# Fitting an antibody to a mixed hydrophobic and charged surface

How does a binder cover greasy side chains without stranding the charged and polar groups beside them? That is the problem posed by this site on a wax ester/triacylglycerol synthase domain-containing protein from Marinobacter. Burying nonpolar surface pays, but a polar group that loses its water needs a new partner.

The target sequence, possibly a single domain, is: MSHEQSHLLLPADSAWLALERPENPMTITVMLRVDGLTAPRLREFLQVYWLAWERFRFMPVQRSPGWWWEQDPVFDLKHHLDVVLDRFSHDELQDWVSARLNQPLPLYRPRWKFWLAPNAEGGAALILRLYHCYADGLSLLGIFD

The starting antibody Fv is: VH: QVQLQQSDAELVKPGASVKISCKASGYILKFPDIHWVKQKPEQGLEWIGYIEPYYGSTKYNEKFKGKATLTADKSSSTAYMQLNSLTSEDSAVYFCKMSNSPYWGQGTTLTVSS VL: DIVMTQSQKFMSTSLGNRVSVTCKASQNVYKNLAWFQQKPGQSPKTLIYSADTRLSGVPDRFTGSGSGTDFTLTINNVQSEDLAEYFCQQSYRSPLTFGGGTKLEIK

Modelled complex:
């Protein structure tokens, strides 16, 4: 059933997934300072700009013969955005992010997630984690330029 | 604000080809995926397909394979739909739209007339 | 192909009334359903995505509900500017398919 909305991953994208390890996932982490960004505005940004790319509603899955992009039939943006209301110092935010660098994103969803820390020292911080297979042909800076 | 600006209306003869453009502006990420939709007078909407310009890939409604060809020029943020071997059944308004968002182009009216 | 059926092609109502536009999918589409409004001579405009989530700028009187195969767009307190055709669309399975539309008239 889920394969009806799937298509084969390109060989370059598959190379990133083949390197995946439980203790060191092939995940890109980006942290940005974002002046005045609120959760409602971030949700609208994700809906309008981020999800204009079909790929972000798809997840990489291993099927014979290889890796496939399959649509998440129960896609819901609420699972891809958390607001972290803690008041982070610079060091506390760094520690918070560091503790998550080795945590795999759920296999049953598109493998990307945002966190907004609106109360971080020096202004709101936005953290993005995504698997490298989404980043094929993307520049991390180009996502927000 | 995001805008999808389509090319002007076309009047063409049966058997000809036409290429309709859709320029995305005000979009702050790299080139968005573009869907194409057909609407005939007094009829509903039909999905033609989409293009992922960044990845260089397309997906088509099987009904439109061979009829429509979707391309994009990343440097100008412009998507194109070429329609071939035109017949009167191709006379319609054609829209481009962004995936999963509110933005639709203004529509391009195609009239195929002898 | 998943067939989207809007059994009501025409509906007529008075200002201030409540109307419900229905949409039925031939297969489970979960909540992968959008509602569009098309006023005469205009492009469609997205009102609702994910079955029940209003886009920014859409008045509160528009609500979406349902999941699986049965979906409803409800317009409370109908206004004169709501004169339009309303379409559903599923986004669960290619080809993406639209309902046939429901034309709302305001008497």
């Amino acid at each position: 059933m889920s394969h009806e909305q799937s298509h084969l991953l390109l060989p370059a994208d598959s190379a990133w997934l083949a390197l995946e390890r439980p203790e060191n996932p092939m995940t890109i982490t980006v942290m940005l300072r974002v002046d005045g960004l609120t959760a409602p505005r971030l949700r609208e940004f994700l809906q309008v700009y981020w999800l204009a790319w079909e790929r972000f509603r798809f997840m990489p899955v291993q099927r014979s013969p290889g890796w496939w992009w399959e649509q998440d039939p129960v896609f819901d943006l609420k699972h891809h955005l958390d607001v972290v209301l803690d008041r982070f110092s610079h060091d506390e935010l760094q520690d918070w992010v560091s503790a998550r660098l080795n945590q795999p994103l759920p296999l049953y969803r598109p493998r990307w997630k945002f966190w907004l820390a609106p109360n971080a020292e020096g202004g709101a911080a936005l953290i993005l984690r995504l698997y490298h297979c989404y980043a094929d042909g993307l520049s991390l800076l180009g996502i927000f330029d | 604000q995001v805008q999808l600006q389509q090319s002007d209306a076309e009047l063409v003869k049966p058997g000809a080809s036409v290429k309709i453009s859709c320029k995305a502006s005000g979009y702050i990420l790299k080139f968005p995926d573009i869907h194409w939709v057909k609407q005939k007078p007094e009829q509903g909407l039909e999905w033609i397909g989409y293009i992922e310009p960044y990845y260089g890939s397309t997906k088509y409604n099987e009904k439109f394979k061979g009829k429509a060809t979707l391309t994009a020029d990343k440097s100008s943020s412009t998507a194109y739909m070429q329609l071939n071997s035109l017949t009167s059944e191709d006379s319609a308004v054609y829209f481009c739209k962004m995936s999963n968002s509110p933005y639709w182009g203004q529509g391009t009216t195609l009239t195929v007339s002898s | 192909d998943i067939v989207m059926t809007q059994s009501q092609k025409f509906m007529s109502t008075s200002l201030g009334n409540r109307v419900s536009v229905t949409c039925k999918a031939s297969q489970n589409v979960y909540k992968n359903l959008a509602w569009f409004q098309q006023k005469p001579g205009q492009s469609p405009k997205t009102l609702i995505y994910s079955a029940d989530t209003r886009l920014s700028g859409v008045p509160d009187r528009f609500t979406g509900s349902g999941s699986g195969t049965d979906f409803t767009l409800t317009i409370n307190n109908v206004q004169s500017e709501d004169l339009a055709e309303y379409f559903c669309q599923q986004s669960y399975r290619s080809p993406l398919t639209f309902g046939g539309g429901t034309k709302l008239e305001i008497k």

HC and LC denote the binder's heavy and light chains, and numbering is sequential along each chain. Every structure and binding outcome here is computed, not measured. Each mutant is made from, and compared with, the working design, the best one so far.

## Mutant 1

This mutant combines HC E52D, HC Y103Q and LC Y49M. HC E52 forms a salt bridge with target R55, HC Y103 grazes target V48, and LC Y49 packs against and hydrogen-bonds to target Q47. Is the mutant predicted to be the better binder?

Prediction: No, far worse. No reliable binding mode emerges. A shorter acid and a lost hydroxyl could both cost polar contacts, but the mutations cannot be judged separately.

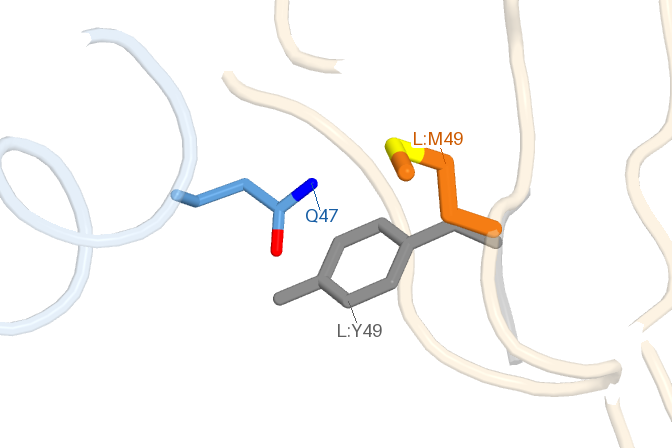
LC Y49M is overlaid on the earlier pose near target Q47, with the old side chain gray, the new one orange and target residues blue. Only one of the repeated predictions is pictured each time, with dashes for its possible hydrogen bonds; the discussion ignores those that don't recur across predictions.

## Mutant 2

LC N32E replaces an amide in CDR-L1 that hydrogen-bonds to the backbone of target P73. In which direction, if any, does predicted binding move?

Prediction: Downward. Glutamate gains a salt bridge with target R57 but loses the backbone bond. A carboxylate cannot donate a hydrogen bond as asparagine can, and the new charge pair apparently does not compensate.

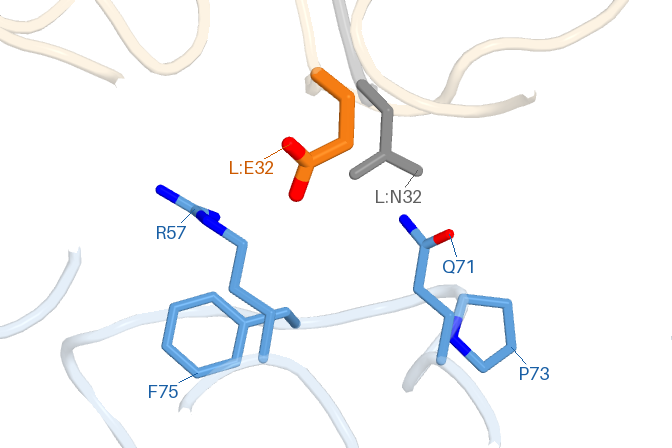
LC N32E is shown with target R57, Q71, P73 and F75.

## Mutant 3

HC F31L shrinks a CDR-H1 residue that only brushes target W53. Going by the prediction, would you regret ordering it?

Prediction: No, binding improves, and the mutation enters the working design. Leucine also just brushes target W53, and a few contacts elsewhere disappear, so the contacts do not explain the gain.

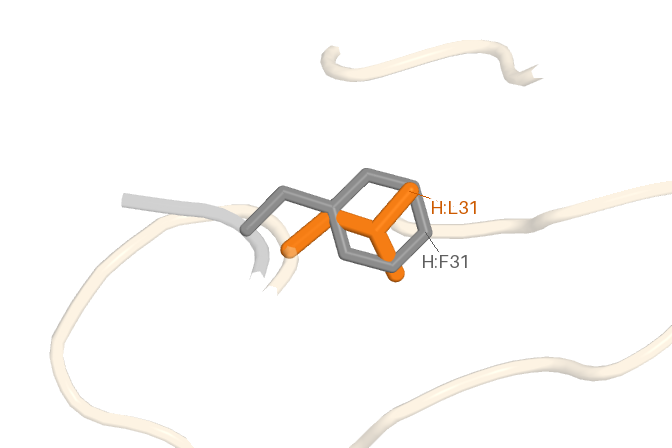
HC F31L is shown, with no target residue close enough to draw.

## Mutant 4

LC S94Y puts an aromatic ring in CDR-L3, where serine lightly touches target E4 and Q5. Is this bad news for predicted binding?

Prediction: Yes, binding weakens. Tyrosine packs against target F58, and its backbone bonds to target Q5. Across the interface, HC Y27 loses contacts with target Y49, A52 and W53. The bulky ring may shift how the antibody sits.

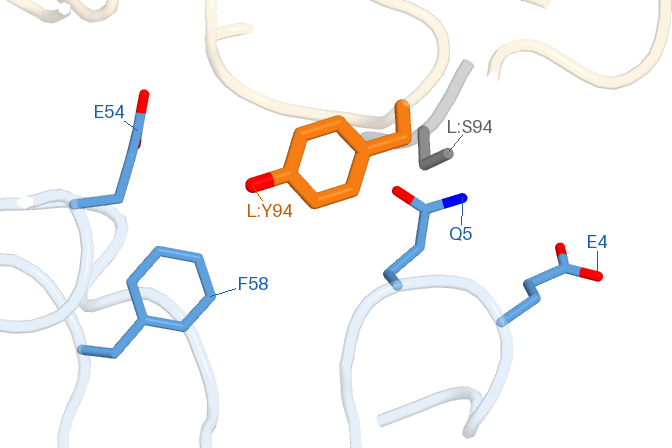
LC S94Y is shown with target E4, Q5, E54 and F58.

## Mutant 5

HC P102S changes a CDR-H3 proline that has no consistent contact with the target. Would the mutant be expected to bind less well than the working design?

Prediction: No, about as well, and the proline stays. Serine makes no lasting contact either, which suggests that the loop can manage without proline's rigidity.

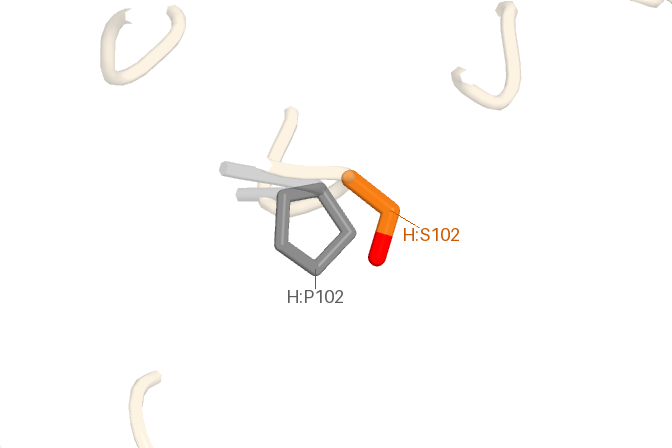
HC P102S is shown, with no target residue within drawing range.

## Mutant 6

HC I28T, HC S99N and LC Y30G come together. HC I28 rests against target F45, Y49 and I143, HC S99 hydrogen-bonds to target E54, and LC Y30 covers target P73 and V74. Does this mutant come out as the better predicted binder?

Prediction: No, it is far worse, and the complex cannot be modelled with confidence. Stripping nonpolar surface from two separate patches is a plausible cause, though the larger residue at HC 99 may contribute.

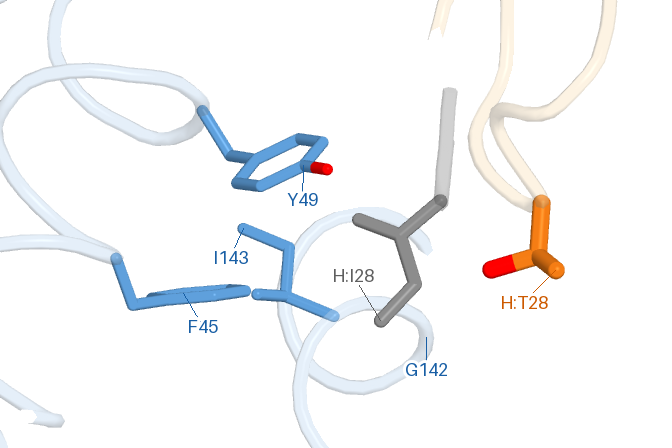
HC I28T is overlaid on the earlier pose beside target F45, Y49, G142 and I143.

## Mutant 7

LC S91R adds a long, positive side chain to CDR-L3, at a position whose backbone hydrogen-bonds to target Q71. Which way does computed binding go?

Prediction: Neither way, so serine is kept. Arginine preserves the backbone bond and forms a salt bridge with target E54, but it also lies close to target R57. Attraction and repulsion probably offset each other.

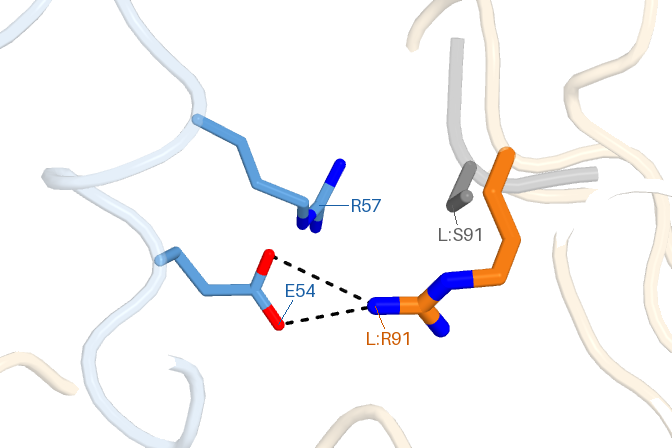
LC S91R is shown with target E54 and R57.

## Mutant 8

HC I28T now comes alone, changing the CDR-H1 isoleucine that packs against target F45, Y49 and I143. Is this an order the prediction would make you regret?

Prediction: Probably, as binding gets worse. Threonine keeps no stable contact, and is likely too small and polar for this hydrophobic patch. The drop is smaller than in mutant 6, so the other mutations there seem to add to the damage.

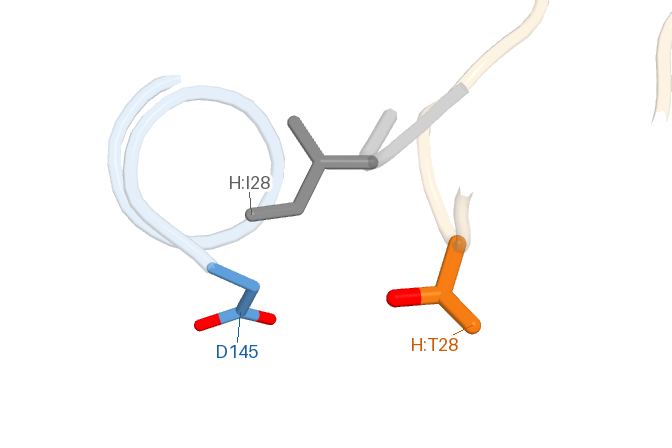
HC I28T is shown near target D145, with the old binder overlaid on the new pose.

## Mutant 9

HC Y55F removes a hydroxyl from CDR-H2. The tyrosine packs against target W53, R55 and Y134 and hydrogen-bonds to the Y134 backbone. Does that spell trouble for predicted binding?

Prediction: Yes, binding declines. Phenylalanine lies against target W53, R55 and F56, but both contacts with target Y134 are gone. The hydroxyl probably helps anchor the ring.

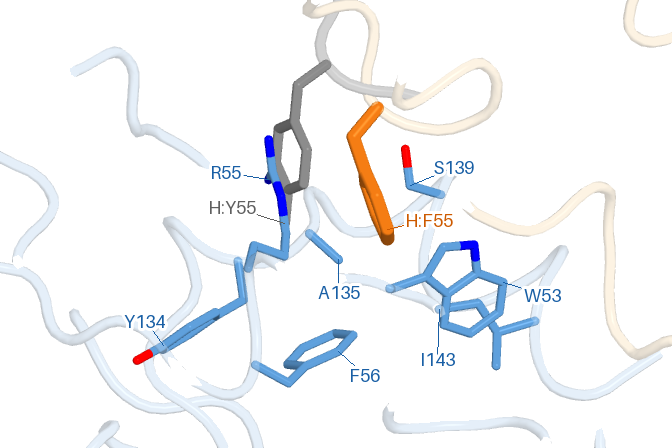
HC Y55F is shown among target W53, R55, F56 and Y134.

## Mutant 10

This mutant carries HC L29R, HC S99A and LC R93K. HC L29 packs against target W53 and I143, HC S99 hydrogen-bonds to target E54, and LC R93 skims target S2 and Q5. Would it be expected to bind less well than the working design?

Prediction: No, it would bind better, and all three mutations are carried forward. HC R29 reaches target G142 and forms a salt bridge with target D145. HC A99 packs against target A52 and E54, LC K93 stays peripheral, and HC K30 settles against target W53 and S139. Both the charge pair and the packing could help, but no single mutation can be credited.

The HC Y27 contacts lost in mutant 4 vanish here too, so their loss alone is a poor guide to the outcome.

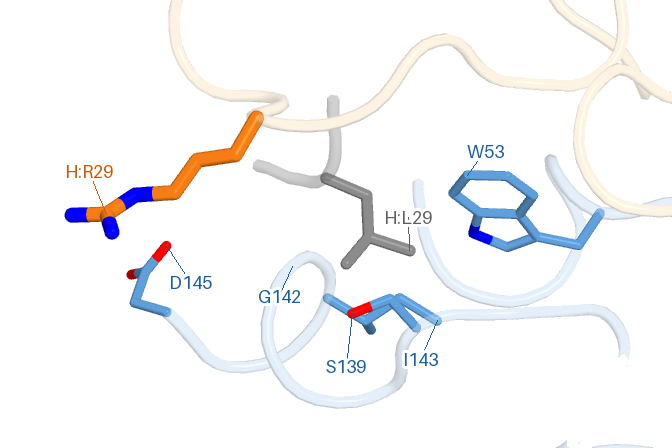
HC L29R is shown with target W53, S139, G142, I143 and D145.

## Mutant 11

HC A99G removes the CDR-H3 methyl group that sits against target A52 and E54. Is the glycine version predicted to bind better?

Prediction: No, worse. Glycine hardly reaches either residue. HC N100 also loses its backbone bond to target Q47, and HC E52 its salt bridge with target R55. A small gap and a looser loop are likely reasons.

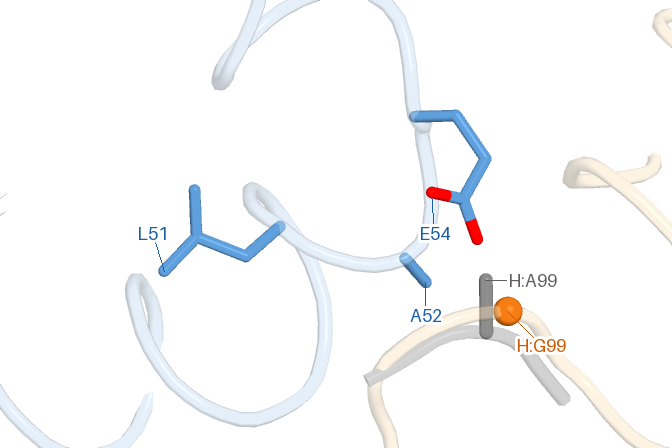
HC A99G is shown with target L51, A52 and E54.

## Mutant 12

HC P32L, HC Y55E and LC S56K are combined. HC P32 packs against target A52, HC Y55 contacts target R55 and the Y134 backbone, and LC S56 touches target E44 and bonds to it through its own backbone. What is the direction of any predicted change?

Prediction: Steeply downward, with no trustworthy placement on the target. Losing the tyrosine is a suspect given mutant 9, but replacing the proline could also reshape CDR-H1, and the effects cannot be separated.

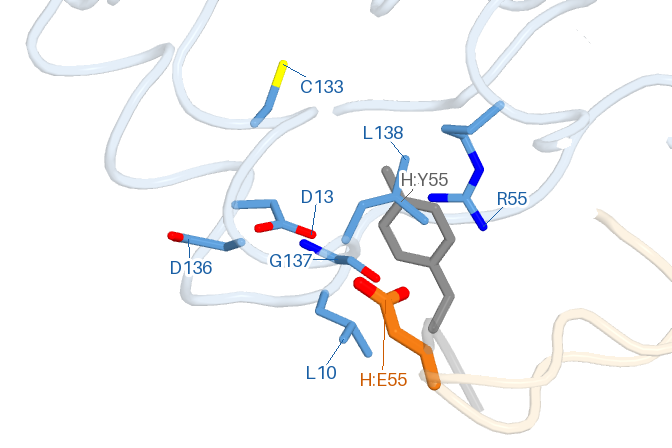
HC Y55E is overlaid on the earlier pose, with nearby target residues including D13, R55, C133 and D136.

## Mutant 13

LC N32I replaces the asparagine that now hydrogen-bonds to both target R57 and the target P73 backbone. On predicted binding, would ordering it be cause for regret?

Prediction: Probably, since binding falls. Isoleucine packs against target Q71 and P73 but makes neither hydrogen bond. Together with mutant 2, this suggests that the spot suits a neutral amide that can both donate and accept.

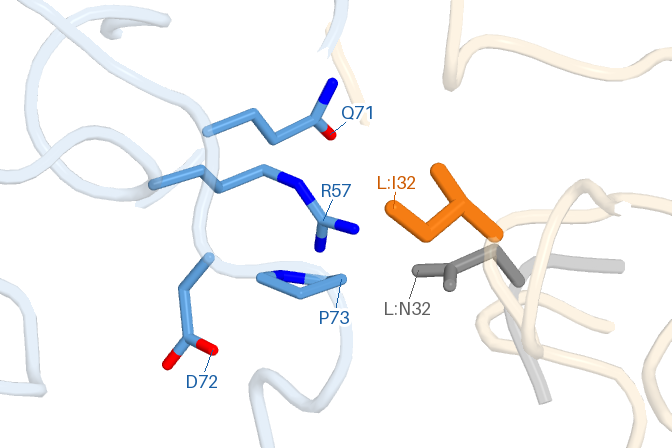
LC N32I is shown with target R57, Q71, D72 and P73.

## Mutant 14

HC D33E, HC S101V and LC N32F arrive together. HC D33 packs against target W53 and E54 and bonds to the backbone of target A52 and E54. HC S101 touches target V48, and LC N32 bonds to target R57 and P73. Is this unwelcome news for predicted binding?

Prediction: Yes, very, and no dependable complex is obtained. All three side chains grow, so crowding is plausible, and the amide at LC 32 is lost again. The blame cannot be apportioned.

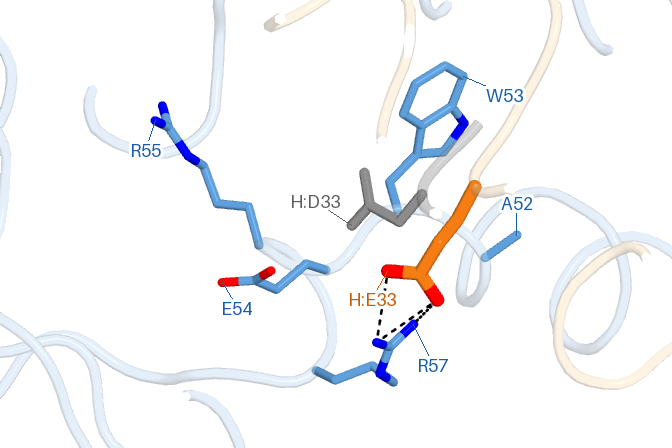
HC D33E is shown with target A52, W53, E54, R55 and R57.

## Mutant 15

HC D33S shortens and neutralizes the CDR-H1 aspartate that lies against target W53 and E54 and bonds to the backbone of target A52 and E54. Should we expect weaker binding than from the working design?

Prediction: No, stronger, and serine joins the working design. It keeps those backbone bonds and adds another to target A52, while HC E52 gains a bond to the target R55 backbone. A small hydroxyl probably fits better here and avoids placing an acid beside target E54.

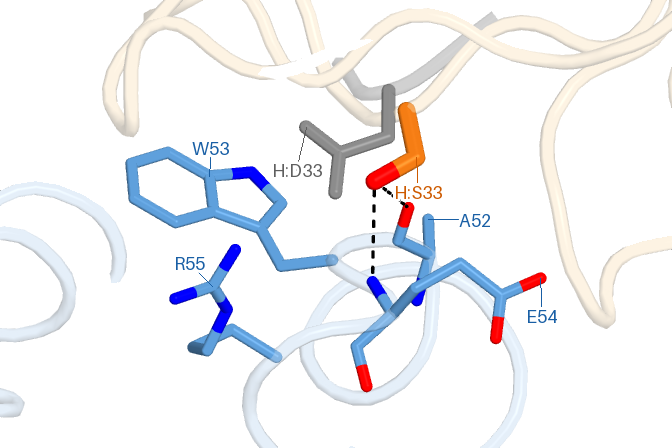
HC D33S is shown with target A52, W53, E54 and R55.

## Mutant 16

HC S33Q puts a longer neutral side chain where serine bonds to the backbone of target A52 and E54. Is this mutant the better binder by prediction?

Prediction: No, far worse, and no convincing bound arrangement is found. Glutamine is uncharged, so neutrality is not enough. With serine ahead of aspartate and glutamine far behind, the position appears short of room.

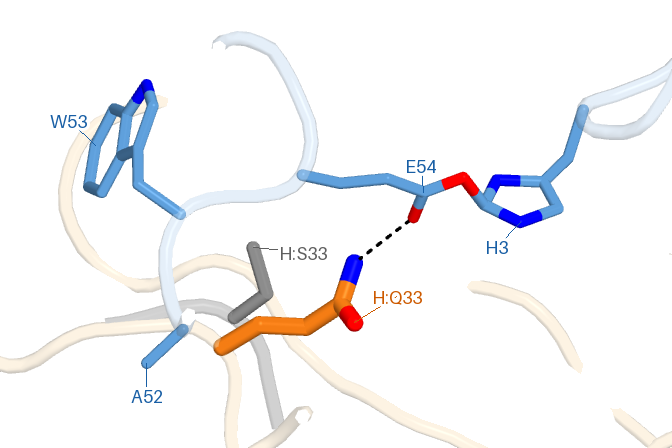
HC S33Q is shown with target H3, A52, W53 and E54.

## What this target wants

The best design is mutant 15, which carries HC L29R, F31L, D33S and S99A with LC R93K. It is predicted to bind far better than the starting antibody, and its interface is modelled with confidence.

Its sequence is: VH: QVQLQQSDAELVKPGASVKISCKASGYIRKLPSIHWVKQKPEQGLEWIGYIEPYYGSTKYNEKFKGKATLTADKSSSTAYMQLNSLTSEDSAVYFCKMANSPYWGQGTTLTVSS VL: DIVMTQSQKFMSTSLGNRVSVTCKASQNVYKNLAWFQQKPGQSPKTLIYSADTRLSGVPDRFTGSGSGTDFTLTINNVQSEDLAEYFCQQSYKSPLTFGGGTKLEIK

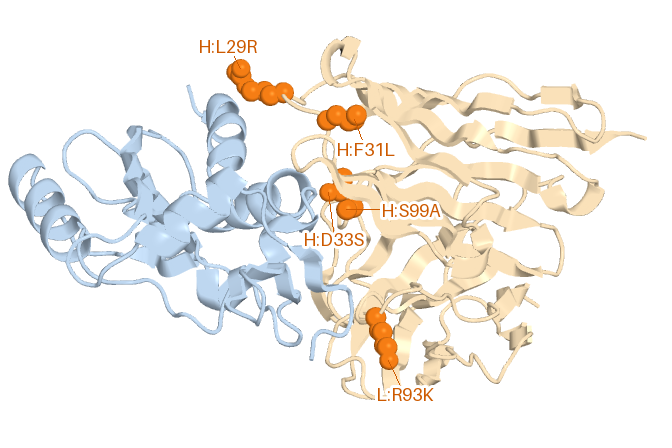
The whole final complex is shown with the target pale blue, the binder pale orange and side chains that differ from the start as orange spheres.

The modelled interface centres on target A52 through R55. Here the predictions favor small residues: serine at HC 33 to bond with the exposed backbone, and alanine over glycine at HC 99. Around them, HC H35 and N100 hydrogen-bond to target E54, and HC E52 pairs with target R55.

Farther out, the predictions favor isoleucine over threonine at HC 28, leucine over phenylalanine at HC 31, and a neutral amide at LC 32. They also favor tyrosine over phenylalanine at HC 55, although its bond to target Y134 is not evident in the final model. Aromatic rings at HC 27 and LC 30 cover hydrophobic patches. Arginine at HC 29, near target G142 and D145, is supported only as part of a combination.

The predictions disfavor a long side chain at HC 33, a bulky ring at LC 94, and trading the hydrogen bonds of LC N32 for charge or grease. A new salt bridge alone is no assurance of better predicted binding, especially where target E54 and R57 put opposite charges within reach of one side chain.